Designing a minibinder against a Fibrobacter YubB domain protein

The target is the YubB ferredoxin-like domain-containing protein from an unclassified Fibrobacter.

Target sequence: MKPVIHGIFTLETPAENRVQFNDAVYVLRKHFDDVLSKAPATHSVADGAPTVIDEAGGLQYKTTDEFWLFQIDYEFWTAFAKKFPSIEISLYYGSIFAGEDCGMFLSNGGNISDIRYENGSPDALEFSKSLDGMDGLHEEET

Starting binder: SKKIEKIKEAIEKYLKKVEKLLKVAKKFLEASPPDVNDEIIEIFEEKFKEAGKRFEKSIEEILKQ

Predicted complex (target, then binder):
């Protein structure tokens, strides 16, 4: 069974890397579209699609609230980060169920931190309670 | 009455989770081509089943107190 994952990601880089940034955004958008033909890892548009922000000081491509996926393709994210070392990447994710299918993927300068919490572990539970867009679903009290 | 209050809280949490699952399922169905609808429905049916299992377990634990 496929998980249903809430994802929060940001791609960020200085404006001087505009060509690499545009290429990275294209690759990432295609990755999300491609999953509909093979295995759903589609994104939800519940409160908006991921947005490009183009400012004098930098470029960002990031999620809004309620971005949802059917899986995290870890090999894709690793290859993506290595292909675009000038792009800072943050991806935080979790399931609608506290402590399930959660973790983070961080990349800066090609240095990757890929943390996948064990389902039901104390660290997984603590992480999922802090994940944005899950307010009230993972409350610690009760 | 303390058991009743805990049961009410468990029901409210279960209903909130079910409501969220329905909202997310609807978004996927609206955003996806129709030829994947059965797959999407199957995925969410398993999530609704899991939510029900967790709710049942929560009720059982309250009743044991």
């Amino acid at each position: 069974m496929k998980p249903v994952i809430h994802g929060i990601f940001t791609l960020e880089t200085p404006a001087e890397n505009r060509v690499q940034f545009n290429d990275a955004v294209y690759v990432l958008r295609k990755h999300f579209d491609d999953v509909l033909s093979k295995a759903p890892a589609t994104h939800s548009v519940a409160d908006g699609a991921p947005t490009v922000i183009d400012e004098a000081g930098g470029l960002q491509y990031k999620t809004t609230d309620e971005f949802w996926l059917f899986q995290i393709d870890y090999e894709f994210w690793t290859a993506f980060a290595k292909k675009f070392p000038s792009i800072e990447i943050s991806l935080y994710y979790g399931s609608i169920f506290a402590g399930e299918d959660c973790g983070m993927f961080l990349s800066n300068g090609g240095n990757i931190s890929d943390i996948r919490y064990e389902n039901g572990s104390p660290d997984a539970l603590e992480f999922s309670k802090s994940l944005d867009g899950m307010d009230g679903l993972h409350e610690e009290e009760t | 009455s303390k058991k009743i209050e805990k049961i009410k809280e468990a029901i409210e949490k279960y209903l909130k989770k079910v409501e969220k699952l329905l909202k997310v399922a609807k978004k996927f169905l609206e955003a996806s081509p129709p030829d994947v609808n059965d797959e999407i429905i199957e995925i969410f049916e398993e999530k609704f089943k899991e939510a029900g299992k967790r709710f049942e377990k929560s009720i059982e634990e309250i009743l044991k107190q």

All structures and effects on binding here are computed, not measured, and may be mistaken.

The first variant makes the swap K47M in the binder's second helix, and it is predicted to be harmless. Lys47 lies against the target's Pro3, Val4 and Phe97. Methionine keeps Val4 and Phe97 and trades Pro3 for Met1, which suggests that the positive charge is dispensable here. The starting binder remains the parent sequence, the best design so far and the base for the next swap.

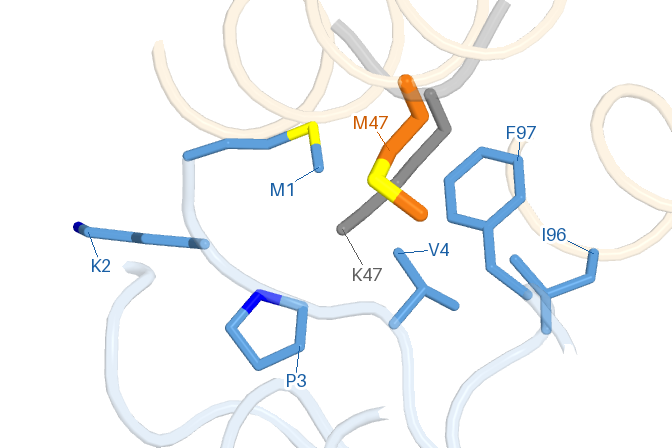
K47M, with the old side chain in gray, the new one in orange, and target residues including Met1, Pro3, Val4 and Phe97 in blue. Here and below, any dashes link polar atoms that lie close in one sampled model; the text follows the consensus of the predictions, so the two can differ.

With F28Y, in the first helix, the design ranks far worse. Phe28 nestles against the target's Trp68, Leu69 and Phe70, whereas the tyrosine variant cannot be placed reliably on the target. Tyrosine adds only a hydroxyl, so this nonpolar patch may lack the room or the hydrogen-bond partner for it.

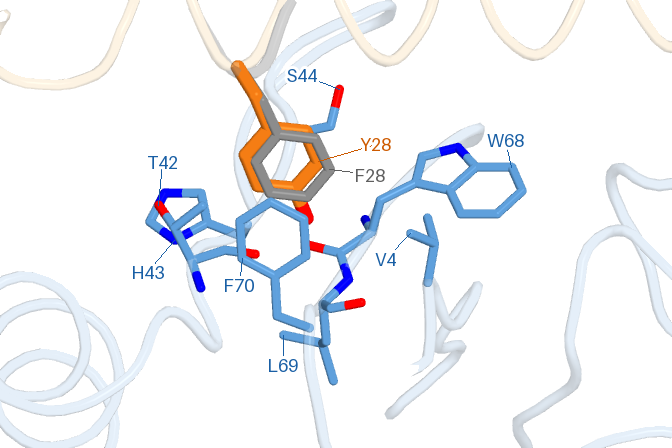
F28Y, laid onto the parent's pose near the target's Trp68, Leu69 and Phe70.

K13R, also in the first helix, leaves the ranking about where it was. Lys13 only grazes the target's Glu141, and arginine brushes just as lightly past Gly136, Glu139 and Glu140. Exchanging one positive side chain for another at this fringe seems to matter little, and Lys13 stays.

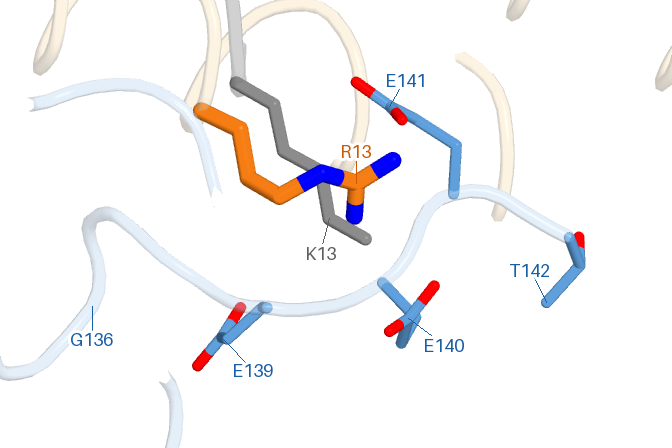
K13R beside the target's Gly136, Glu139, Glu140 and Glu141.

The next swap is K17Q in the first helix, and the modelled interface improves. Lys17 touches the target's Ile96 and Phe97 and hydrogen-bonds to the backbone of Leu137, while glutamine retains only Phe97. The lost contacts do not explain the gain, though a neutral side chain may be easier to bury beside these hydrophobic residues. K17Q enters the parent sequence.

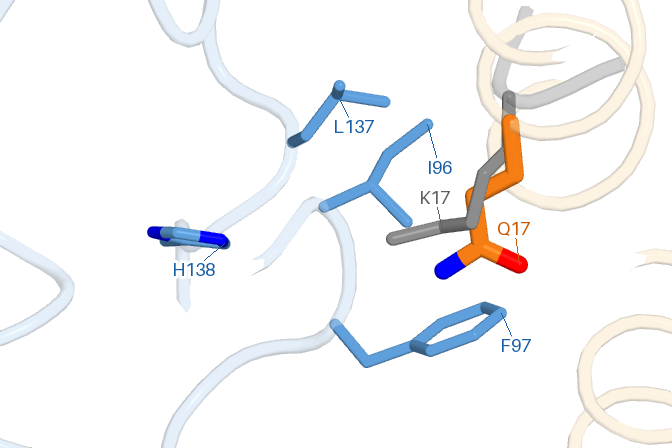
K17Q with the target's Ile96, Phe97, Leu137 and His138.

E9R, early in the first helix, makes no appreciable difference to the ranking. Glu9 hardly reaches the target's Thr142, and arginine finds no lasting partner. The position is probably too far out for even a charge reversal to register, and the swap is set aside.

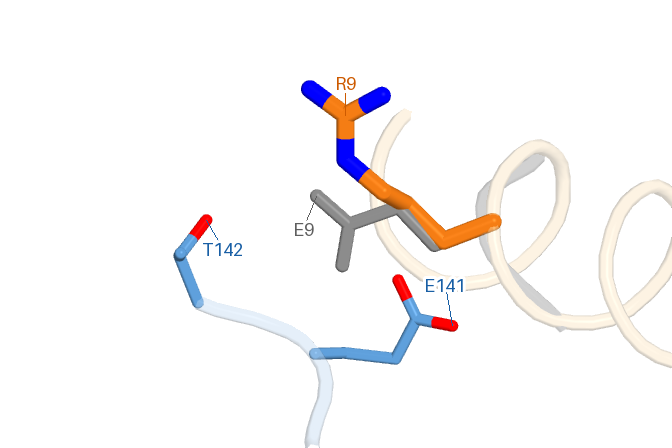
E9R and the target's Glu141 and Thr142.

F28V is predicted to be very harmful. In the current parent, the binder's Phe28 reaches the target's Ala41 and Thr42 as well as Trp68, Leu69 and Phe70. With valine, no dependable bound arrangement emerges. Valine is nonpolar but presumably too short to span the patch. Together with F28Y, this points to a need for both the size and the nonpolar character of phenylalanine.

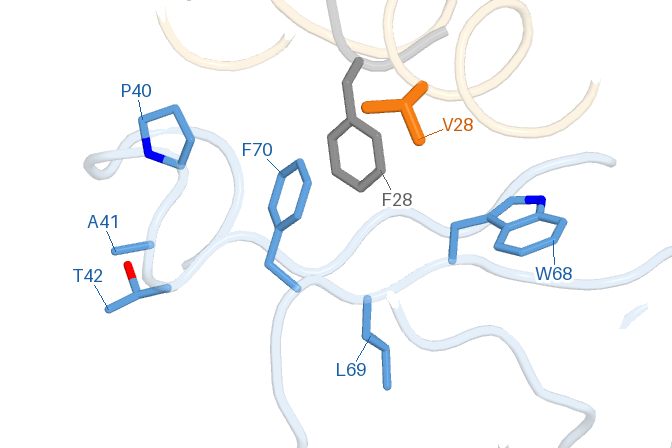
F28V among the target's Ala41, Thr42, Trp68, Leu69 and Phe70.

A variant pairing I43L with K47E in the second helix ranks far worse. Leu43 keeps isoleucine's contact with the target's Phe70 but loses Lys2. Lys47 meets the target's Met1, Pro3 and Val4 and hydrogen-bonds to the Lys2 backbone, whereas Glu47 touches only Val4 and bonds to its backbone. The binder shifts, and its Lys20 changes salt-bridge partner from the target's Glu66 to Asp132. The altered branching, the reversed charge or both could be responsible.

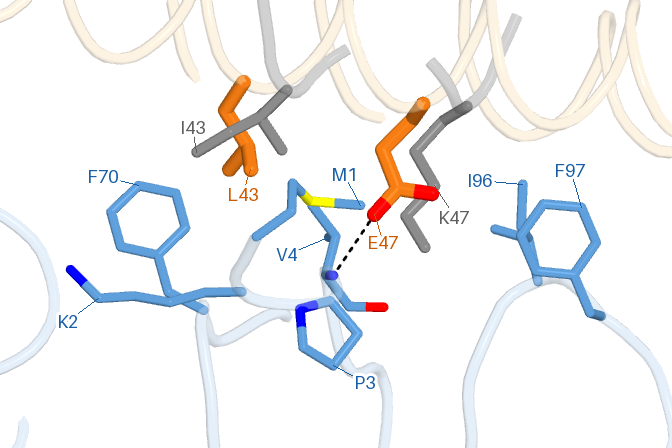
I43L and K47E near the target's Met1, Lys2, Pro3, Val4 and Phe70.

With V24N in the first helix, the modelled interface deteriorates sharply. Val24 rests on the target's Trp68, and the asparagine variant has no trustworthy placement. Burying an amide against that aromatic ring would likely strip away its water without replacing the hydrogen bonds.

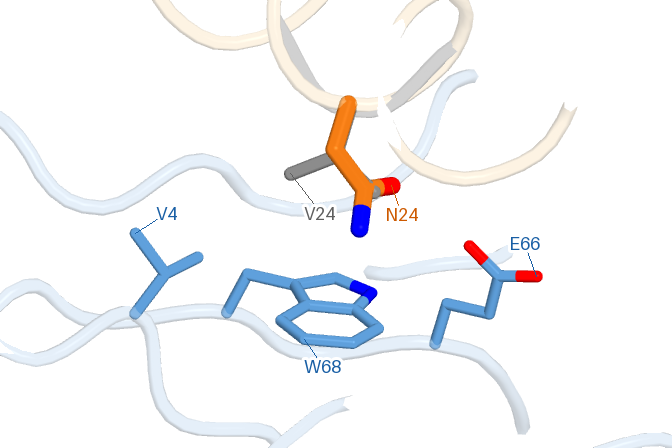
V24N, overlaid on the parent's pose with the target's Val4, Glu66 and Trp68.

Combining K20I and K47N, one in each helix, gives a variant that ranks better. Ile20 gives up lysine's salt bridges to the target's Glu66 and Asp135 but stays against Trp68 and Ile96, plausible partners for a nonpolar side chain. Asn47 lets go of the target's Pro3 while keeping Met1, Val4 and the hydrogen bond to the Lys2 backbone. The binder's Leu21 also reaches the target's Val4. Neither swap is tested alone, so they share the credit, and both join the parent sequence.

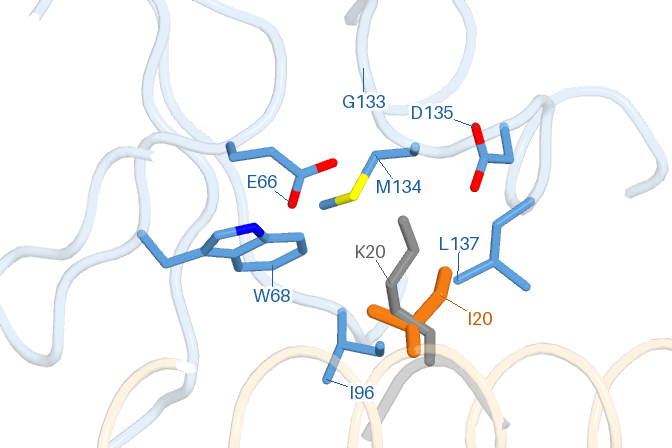
K20I with the target's Glu66, Trp68, Ile96, Asp135 and Leu137.

K27F in the first helix and I40H in the second are together predicted to be harmful. Lys27 forms a salt bridge with the target's Asp47 and leans on Glu66, while phenylalanine touches Ser44 instead. His40 meets the target's Pro40, as isoleucine does. The binder's Phe28 loses its contact with the target's Trp68, which may contribute to the decline, but the cost cannot be assigned to either swap.

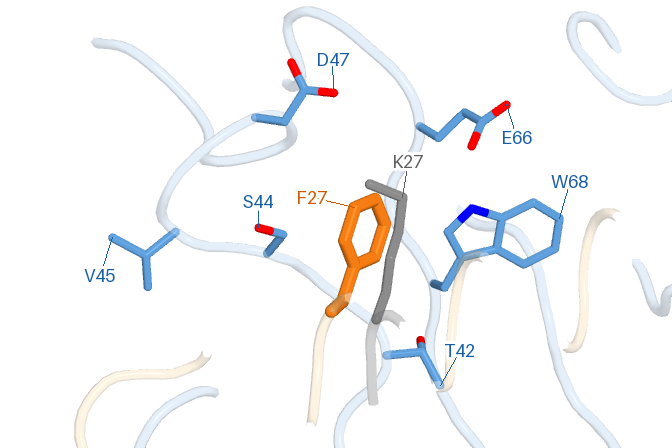
K27F near the target's Ser44, Asp47, Glu66 and Trp68.

The variant with I43D and E46Q, both in the second helix, ranks worse. Asp43 stays by the target's Lys2 but loses Phe70, while Gln46 preserves glutamate's contact with the target's Met1. The binder moves, and its Phe28 again parts from the target's Trp68. Losing nonpolar cover on Phe70 is a plausible cause, although the swaps are not separated.

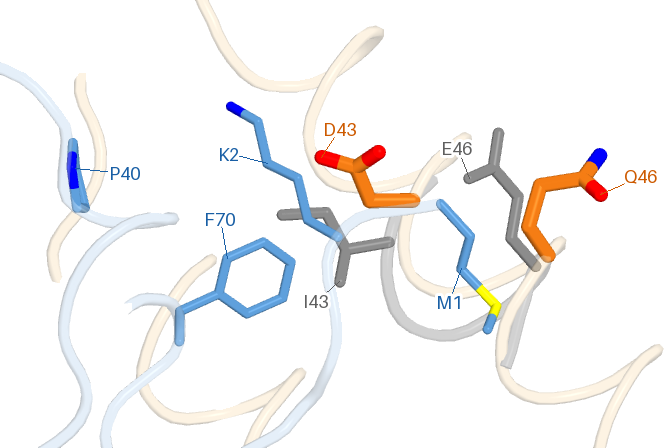
I43D and E46Q with the target's Met1, Lys2, Pro40 and Phe70.

K27R ranks about level with the parent sequence. Arginine keeps lysine's salt bridge to the target's Asp47 and adds one to Glu66. The extra pairing brings no evident gain, perhaps because water competes for these charges, and the swap is not kept.

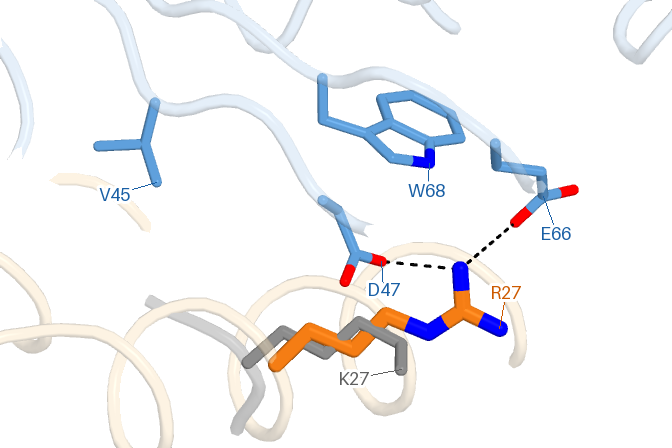
K27R beside the target's Val45, Asp47, Glu66 and Trp68.

When E9R is combined with K27L, the modelled interface improves. Binder position 9 has no stable target contact before or after. Leu27 gives up the salt bridge to the target's Asp47 and lies against Ser44 and Glu66. Since E9R alone changes little in an earlier parent, K27L is the likelier source of the gain, possibly because leucine fits this surface without burying a charge. Both swaps enter the parent sequence.

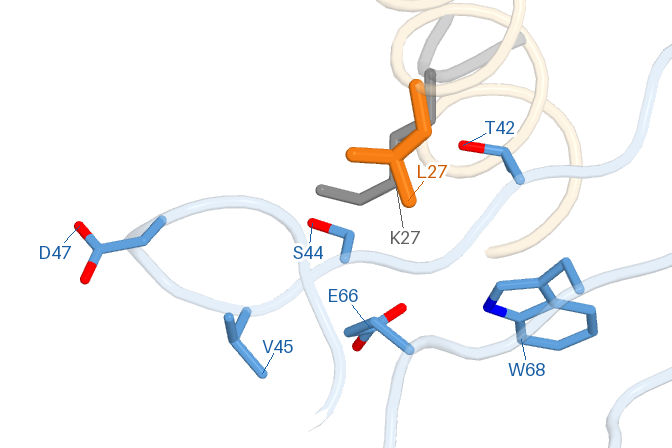
K27L with the target's Ser44, Asp47, Glu66 and Trp68.

L21G, in the middle of the first helix, ranks far worse. Leu21 presses against the target's Val4 and Ile96, and glycine has no side chain to reach them. The swap probably leaves a gap in the hydrophobic contact, and glycine's flexibility may also weaken the helix.

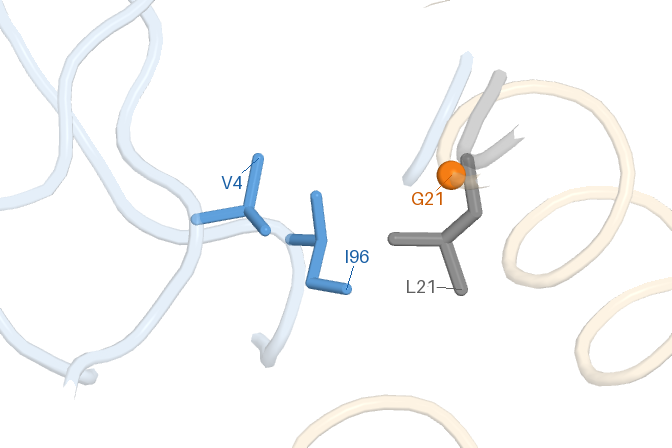
L21G opposite the target's Val4 and Ile96.

Q17I is predicted to be harmless but no help. Isoleucine touches the target's Phe97 and Leu137, just as glutamine does in this parent. That fits the idea that the earlier gain at this position comes from removing lysine more than from any special property of glutamine. Gln17 stays.

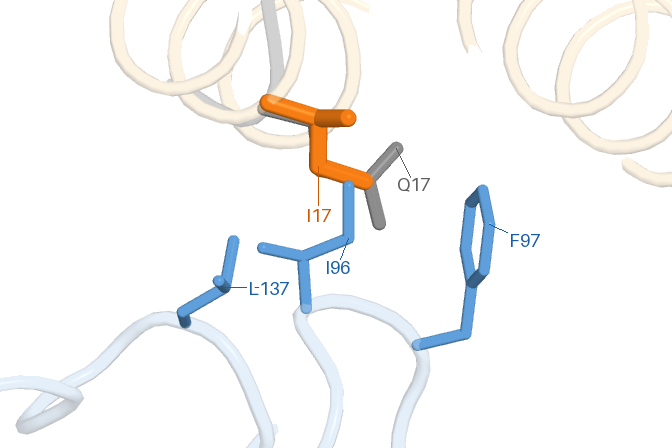
Q17I next to the target's Ile96, Phe97 and Leu137.

K23R in the first helix, together with V36Q in the connecting loop, leaves the ranking essentially unchanged. Arg23 preserves lysine's salt bridge to the target's Glu66. Val36 has no persistent partner, whereas Gln36 touches the target's Pro40 and hydrogen-bonds to the backbone of the target's Leu36. These added contacts yield no net benefit for the pair, and neither swap is adopted.

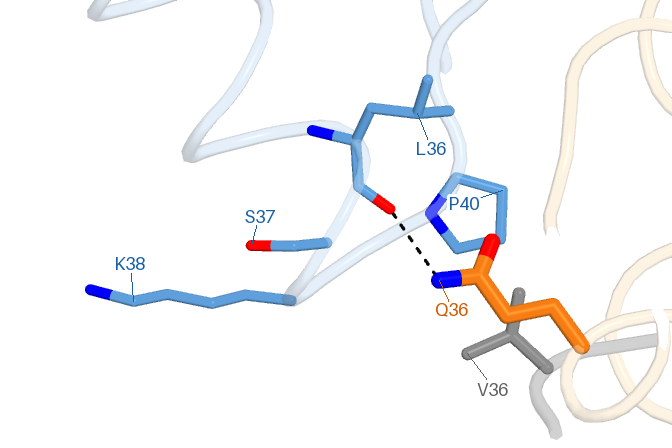
V36Q near the target's Leu36, Ser37, Lys38 and Pro40.

The best design carries E9R, K17Q, K20I, K27L and K47N. It ranks far better than the starting binder, and its interface is predicted with confidence.

Final binder: SKKIEKIKRAIEKYLKQVEILLKVAKLFLEASPPDVNDEIIEIFEENFKEAGKRFEKSIEEILKQ

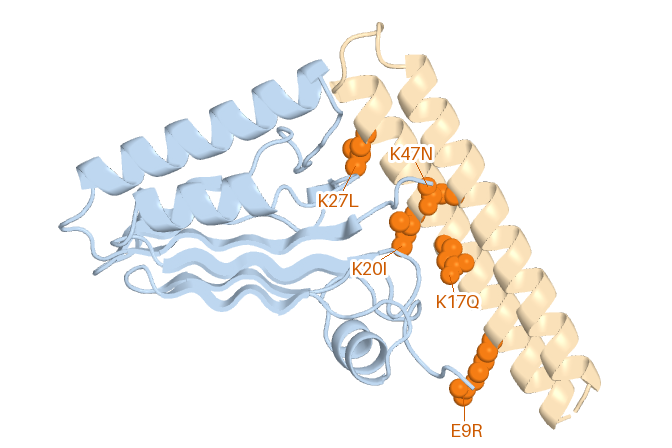
The whole final complex, with the target in pale blue, the binder in pale orange and the side chains that differ from the start as orange spheres.

For this target, the predictions favor a nonpolar stripe along the binder's first helix. Leu21 covers the target's Val4 and Ile96, Val24 meets its Val4 and Trp68, and Phe28 spans its Pro40, Ala41, Thr42, Trp68 and Phe70. Around that core, uncharged residues appear preferable to lysine: glutamine or isoleucine at binder position 17 and, on the evidence of paired swaps, isoleucine at 20 and leucine at 27.

On the second helix, the favored design keeps Ile43 against the target's Phe70 and places Asn47 by the target's Lys2 backbone, with methionine also tolerated at 47. The binder's Phe44 contacts the target's Val4 and Phe70, and its Arg54 pairs with the target's Glu100, though neither position is varied.

The predictions argue against shrinking the binder's Leu21 or Phe28 and against adding polar groups at 24 or 28. Acidic residues at 43 or 47, and Phe27 with His40, also fare poorly, although each is seen only in a paired swap. Extra salt bridges and hydrogen bonds around the rim bring no clear predicted gain, so a close hydrophobic fit comes first.